Scientist: The target is a transcriptional regulator from Actinomycetes, possibly just one domain of it.

Target: MLLNLEQQTEGRGVGAVRLGVPVHSRRCVLRQQIGAFIEHRLGDPELTPAAIAEAHHISVRYLYQVFDTHQMTVAAWIRHCRLEHCHRDLADPRLRTRSIRAIASRWGFSDAAHFSRAFRAAYGMSPSDHRQLALGHG

Starting minibinder: PPPTEEEAWDTGAGDEEALARDLAEFEAKMAKATPEQQAYVRRQLARQMRKFGTSADAFHEIIRDMLVPLEYIPEIFAQ

Predicted starting complex, target first:
């Protein structure tokens, strides 16, 4: 849609022609780089779209364009990754006594209402119900 | 009585206030958006609702996601 948002006028930056890669292939590489950046920083509550854009020297507009092909916004992707880790930790017997807040906070959630709502939206049950189902009787 | 900390993180007791705040912010930002920007946000809402479903919880999360692009509306919308 907005293929020219990141101009070749960056000069010696990451110009598609210099690397010998088509523009679509460069967006795939950048998307993969951003995905890895997110995965390694999920526990940081300051991981925001603005921070990601700054770290990659792109605009927030271009960041959102890059992630459009996943049918998720960047914010939705961060939330998805954080929830998947929480979901896995809640089913881990070694973490049975870890509070729900502690698990959520480990993965970057700082707002109880946001976490509880997001977890229910993704999995159809509360965190404690999920834990009980996964680990047996509570 | 107010929910315990554990209840808040588990069952979402008290999250009605968060919904009200996020909806108010969304409506305020939409009211300031151009018709073209509003159309973009409505397309994104429809796309996200198809992907994540339409439960009240999913809707609230989708609204919250849209606050980010609405914050950057002048920088988000390009033809």
């Amino acid at each position: 849609m907005l293929l020219n948002l990141e101009q070749q006028t960056e000069g010696r930056g990451v110009g598609a022609v210099r690397l010998g890669v088509p523009v679509h292939s460069r967006r795939c590489v950048l998307r993969q780089q951003i995905g890895a950046f997110i995965e390694h920083r999920l526990g940081d509550p300051e991981l925001t779209p603005a921070a990601i854009a700054e770290a990659h020297h792109i605009s927030v507009r271009y960041l959102y364009q890059v992630f459009d092909t996943h049918q998720m916004t960047v914010a939705a992707w961060i939330r998805h990754c954080r929830l998947e880790h929480c979901h896995r930790d809640l089913a881990d017997p070694r973490l049975r006594t870890r509070s729900i807040r502690a698990i959520a906070s480990r993965w970057g959630f700082s707002d109880a209402a946001h976490f509880s709502r997001a977890f229910r939206a993704a999995y159809g049950m509360s965190p404690s119900d999920h834990r009980q189902l996964a680990l047996g009787h509570g | 009585p107010p929910p315990t900390e554990e209840e808040a993180w588990d069952t979402g007791a008290g999250d009605e206030e968060a919904l009200a705040r996020d909806l108010a912010e969304f409506e305020a930002k939409m009211a300031k958006a151009t018709p073209e920007q509003q159309a973009y946000v409505r397309r994104q809402l429809a796309r996200q609702m198809r992907k994540f479903g339409t439960s009240a919880d999913a809707f609230h999360e989708i609204i919250r996601d849209m606050l980010v692009p609405l914050e950057y509306i002048p920088e988000i919308f390009a033809q």

Colleague: All structures and outcomes here come from computation, not from experiment.

Scientist: Does predicted binding rise with H60Y in the binder's fourth helix?

Colleague: No, it stays about flat. Histidine hydrogen-bonds to the target's Arg117, whereas tyrosine only rests against it. The binder also trades a salt bridge to target Arg120 for one to Arg117, which may compensate. His60 stays.

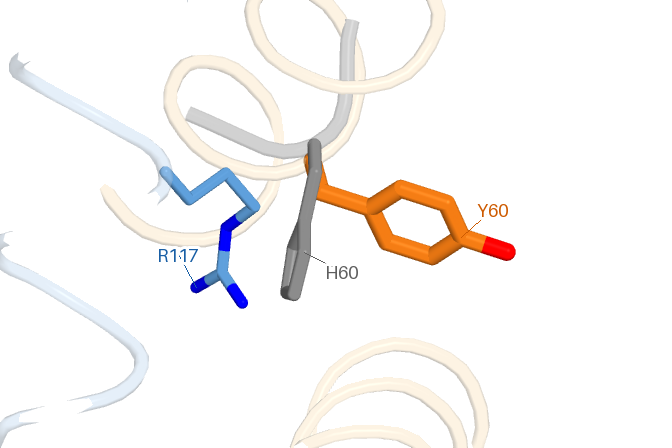
H60Y beside target Arg117, with the old side chain gray, the new one orange and target residues blue. Throughout, dashed lines are the polar contacts of just the one model drawn; the text follows the consensus of the predictions, so the two can differ.

Scientist: What should E61D, next door, do to target engagement?

Colleague: Probably weaken it greatly. Glutamate forms salt bridges with the target's Arg79 and Arg117 and a hydrogen bond with its His114. Of those links, aspartate keeps only the one to Arg79. The charge is unchanged, so the shorter reach is the likely problem.

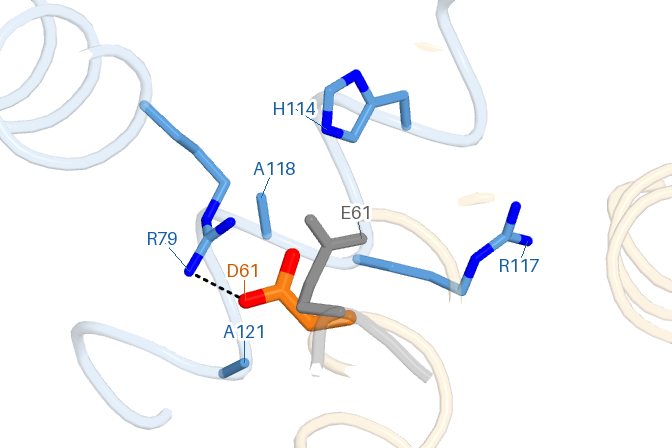
E61D with target Arg79, His114, Arg117 and Ala118.

Scientist: True or false: with R64H, the binder is predicted to bind less well than the current lead.

Colleague: True, far less well, even though a like-charge pairing with target Arg117 disappears. Both side chains touch target His114. The cost may be indirect, since the binder's His60 loses its hydrogen bond and Glu61 some packing.

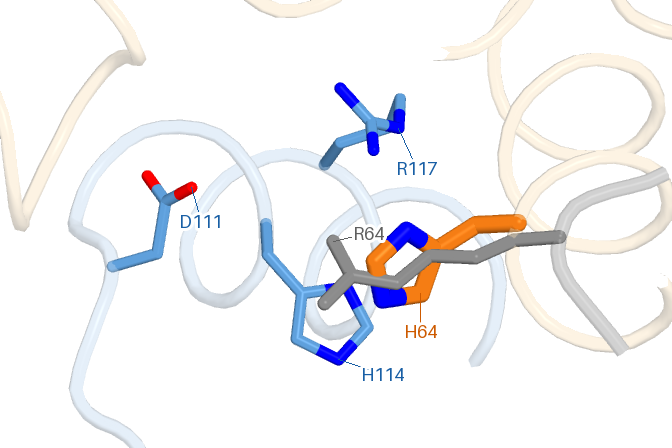
R64H near target His114 and Arg117.

Scientist: Does I76Y, late in helix 4, raise predicted binding?

Colleague: No, it is essentially unchanged. Isoleucine grazes the target's Arg61, while tyrosine lies against both Ser59 and Arg61. Contacts with target Arg120 also shift, and the larger ring brings no net benefit.

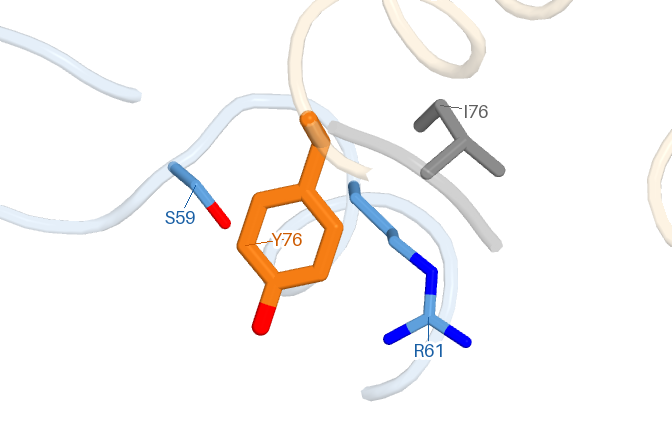
I76Y near target Ser59 and Arg61, with the old binder laid onto the new pose.

Scientist: What do you expect from P74D in the same helix?

Colleague: Probably stronger engagement, and this becomes the current lead. Neither residue makes steady contact with the target. Proline disrupts a helix's backbone hydrogen bonding, so removing it may help this stretch settle. Consistent with that, the binder's nearby Tyr72 now reaches target Pro49.

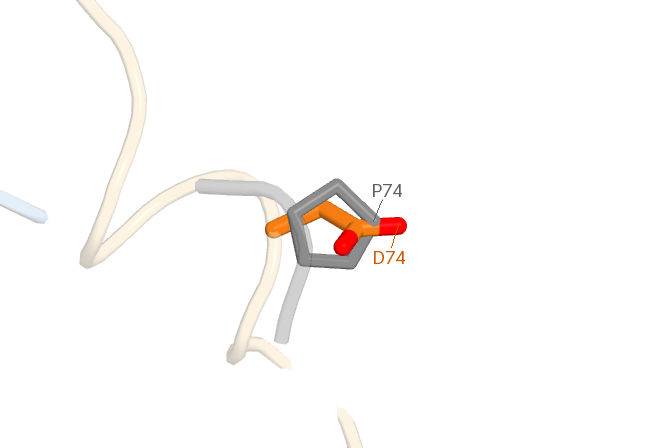
P74D, with no target residue close enough to draw.

Scientist: True or false: P69M, replacing another helix 4 proline, lowers predicted binding.

Colleague: False; it holds about level. Methionine keeps proline's contact with target Tyr64 and adds Thr73, but the binder loses contacts elsewhere. Removing a proline is apparently no automatic gain, and Pro69 stays.

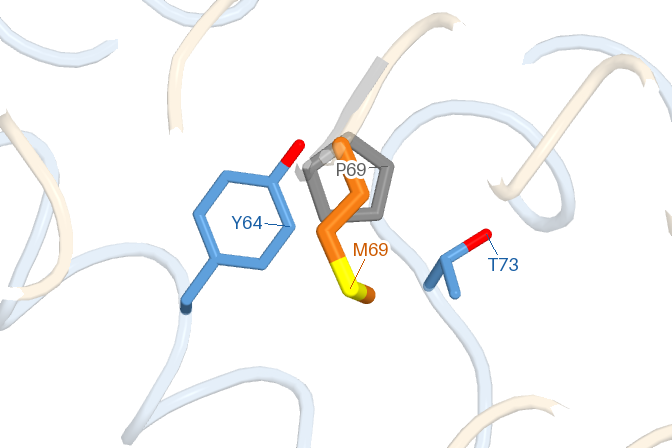
P69M with target Tyr64 and Thr73.

Scientist: Does modelled binding rise after R47K in helix 3?

Colleague: No, it hardly moves. Arginine makes a salt bridge with target Asp68 and leans on Gln71, while lysine only skims them. Those particular contacts seem dispensable, though Arg47 is retained.

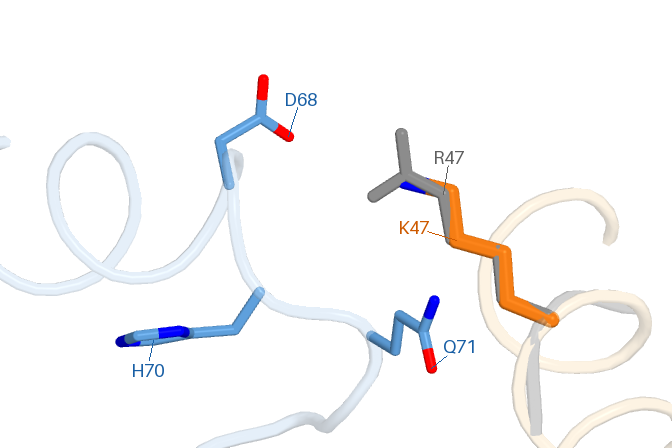
R47K near target Asp68, His70 and Gln71.

Scientist: And what would R47H do to engagement?

Colleague: Probably weaken it. Histidine touches target Gln71 and hydrogen-bonds to its backbone, but forms no salt bridge. Lysine lacks that bridge too, so the difference may be a long, positive side chain near the target's acidic Asp68.

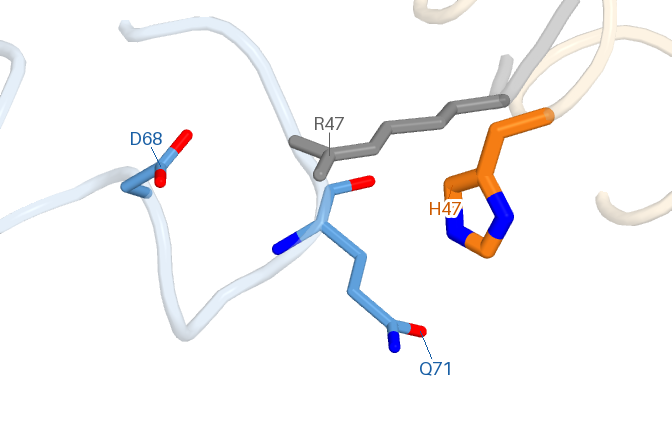
R47H with target Asp68 and Gln71.

Scientist: True or false: Y72F in helix 4 is expected to bind less well than the current lead.

Colleague: True, and by a wide margin. Tyrosine covers the target's Pro49, Ala50 and Val60, while phenylalanine loses Pro49, and other helix 4 contacts slip. The hydroxyl may help seat the ring, although no hydrogen bond to the target shows up to explain so large a drop.

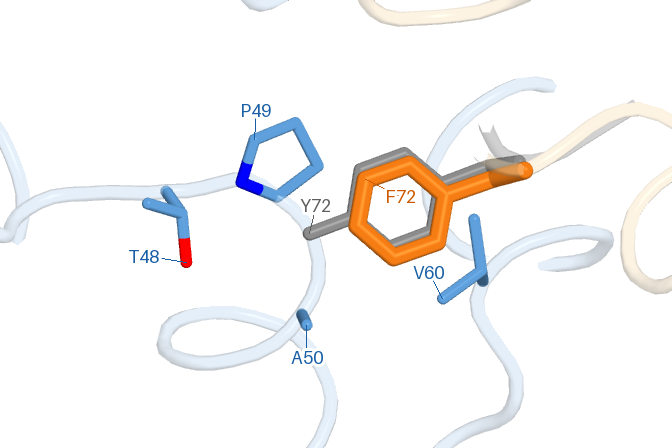
Y72F against target Pro49, Ala50 and Val60.

Scientist: Does predicted binding improve with Q44I in helix 3?

Colleague: No, it falls. Glutamine only brushes target Asp68 and Thr73, and isoleucine just Thr73, so local contacts explain little. Farther away, the binder's Arg64 loses its contact with target His114, and Ala78 its backbone bond to target Arg61.

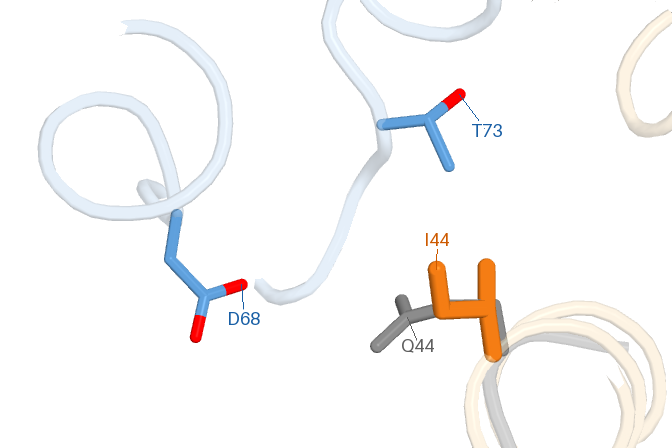
Q44I near target Asp68 and Thr73.

Scientist: What is the likely consequence of K51V, further along that helix?

Colleague: Stronger predicted engagement, so it joins P74D in the current lead. Lysine touches target Met72, while valine nestles against both Gln71 and Met72. The binder's Arg47 gives up its salt bridge, but it and Gln48 gain hydrogen bonds to the target's backbone at His70 and Gln71. A compact, nonpolar side chain may let helix 3 fit this loop more snugly.

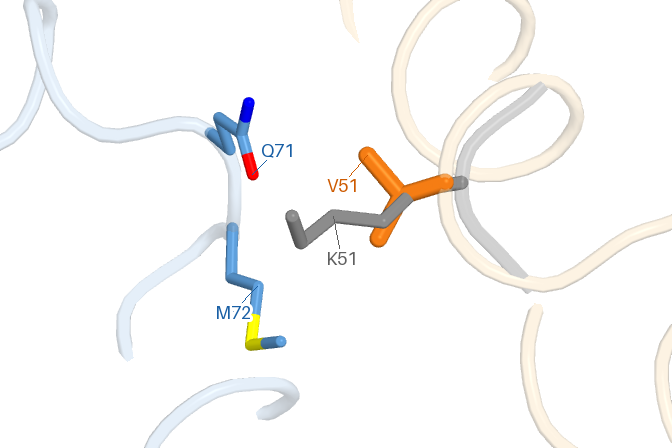
K51V against target Gln71 and Met72.

Scientist: True or false: Q48L, facing that loop, weakens predicted binding.

Colleague: False; it does about as well. Glutamine hydrogen-bonds to the backbone of target Gln71 and Thr73. Leucine cannot, but it keeps the contacts with Met72 and Thr73 and adds Ala76. Nonpolar packing plausibly offsets the lost bonds. Gln48 stays.

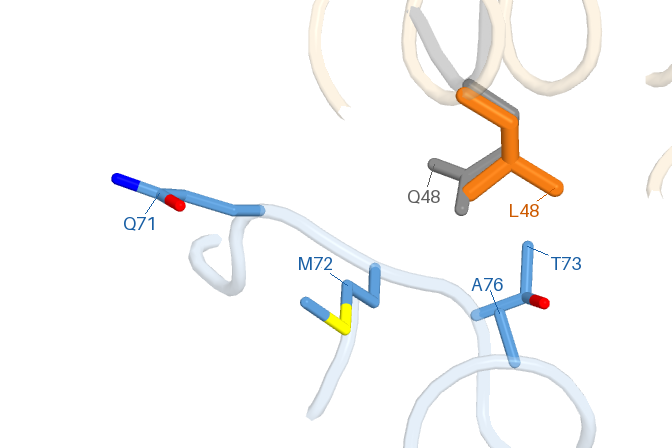
Q48L with target Gln71, Met72, Thr73 and Ala76.

Scientist: Back in helix 4, does computed binding rise with D65R?

Colleague: No, it falls sharply. Aspartate's salt bridge with target Arg79 gives way to two positive charges side by side. Repulsion is the likely cause, and helix 3 also loses several bonds to the target's backbone.

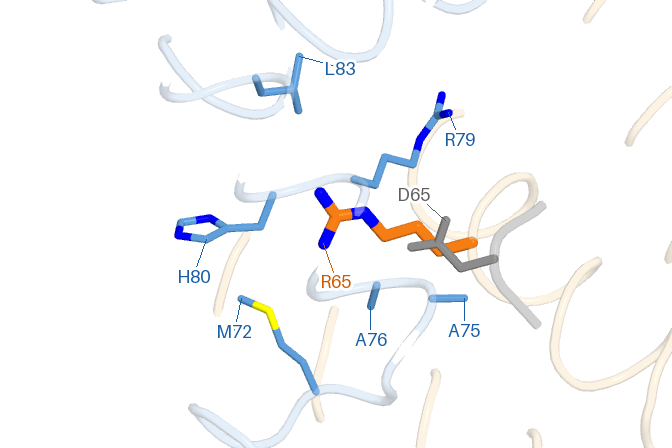
D65R near target Ala75, Ala76 and Arg79.

Scientist: How should Q44H affect engagement?

Colleague: It probably weakens it a great deal. Histidine presses on target Thr73, which glutamine merely skirts, yet the binder's Arg47 loses its backbone bonds to target Asp68 and His70. Given the isoleucine result, this spot may suit a flexible, unbranched side chain.

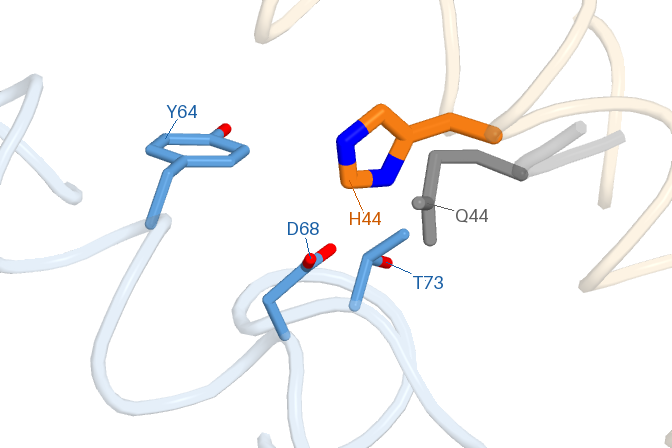
Q44H near target Tyr64, Asp68 and Thr73.

Scientist: True or false: A78Y, in the binder's tail, is predicted to trail the current lead.

Colleague: True, by a long way. Alanine's backbone hydrogen-bonds to target Arg61, whereas tyrosine scarcely reaches that residue. Several helix 3 hydrogen bonds vanish as well, suggesting that the bulky ring shifts how the binder sits.

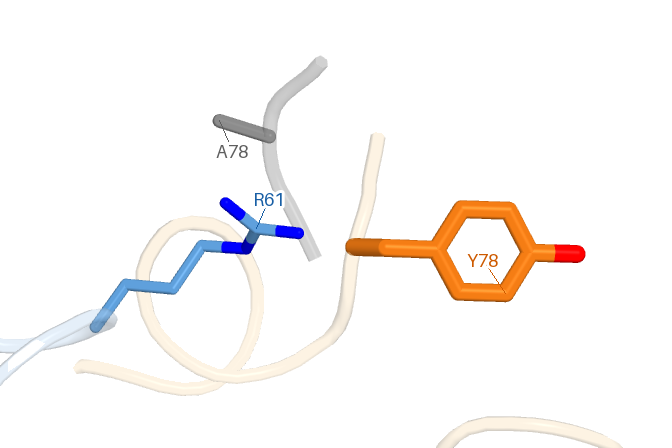
A78Y near target Arg61, with the old binder laid onto the new pose.

Scientist: Does E75K, late in helix 4, increase predicted binding?

Colleague: No, it stays roughly level. Both side chains lie against target Val60, probably through their hydrocarbon portions, so charge seems to matter little here. Glu75 stays.

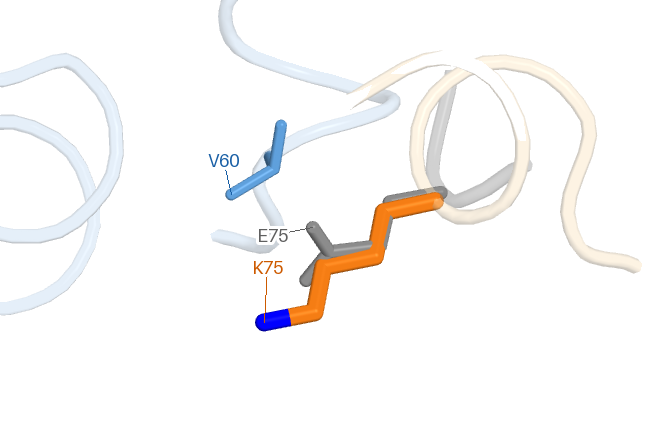
E75K beside target Val60.

Scientist: What do you predict for F52M in helix 3?

Colleague: Probably much weaker engagement. Phenylalanine sits against target Met72 and Ala76, while methionine leaves both for Arg79. The binder's Gln48 also loses its bonds to the target's backbone. The rigid ring appears to anchor helix 3 in a way a flexible chain does not.

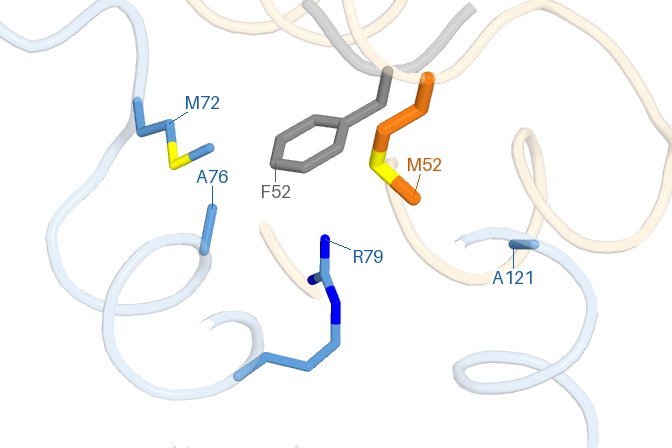
F52M with target Met72, Ala76 and Arg79.

Scientist: True or false: with Q48H, modelled binding drops below the current lead's.

Colleague: True, it drops. Histidine keeps the packing and the backbone bond at target Thr73 but loses the bond to Gln71. Leucine does without both bonds, so fit is the likelier issue: the ring may displace the binder's Val51, which loses touch with target Met72.

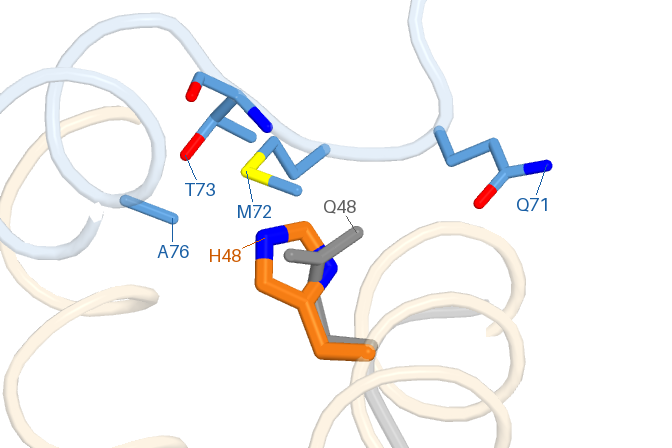
Q48H with target Gln71, Met72, Thr73 and Ala76.

Scientist: Which design comes out best?

Colleague: The one carrying K51V and P74D. It is predicted to bind far better than the start, with a confidently modelled interface.

Final design: PPPTEEEAWDTGAGDEEALARDLAEFEAKMAKATPEQQAYVRRQLARQMRVFGTSADAFHEIIRDMLVPLEYIDEIFAQ

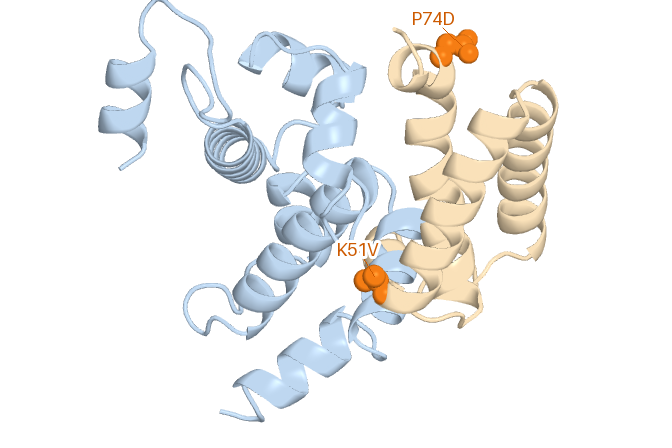
The final complex, with the target pale blue, the binder pale orange and the changed side chains as orange spheres.

Scientist: So what does this target want from a binder?

Colleague: The predictions favor acidic residues facing its arginines: on the binder, a long glutamate at 61 and aspartate at 65, with Arg64 kept between them. They favor Phe52 and compact Val51 against the target's Met72, and Tyr72 over its Pro49, Ala50 and Val60. Binder position 48 takes glutamine or leucine, 47 takes arginine or lysine, and 74 does better with aspartate than proline. The binder's Trp9, Asp10 and Asp57 also carry modelled contacts, though no round tests them.

They disfavor shortening Glu61, putting a positive charge at 65, or losing Phe52's ring or Tyr72's hydroxyl. They also argue against histidine at 44, 47, 48 or 64, isoleucine at 44, and a bulky tyrosine at 78.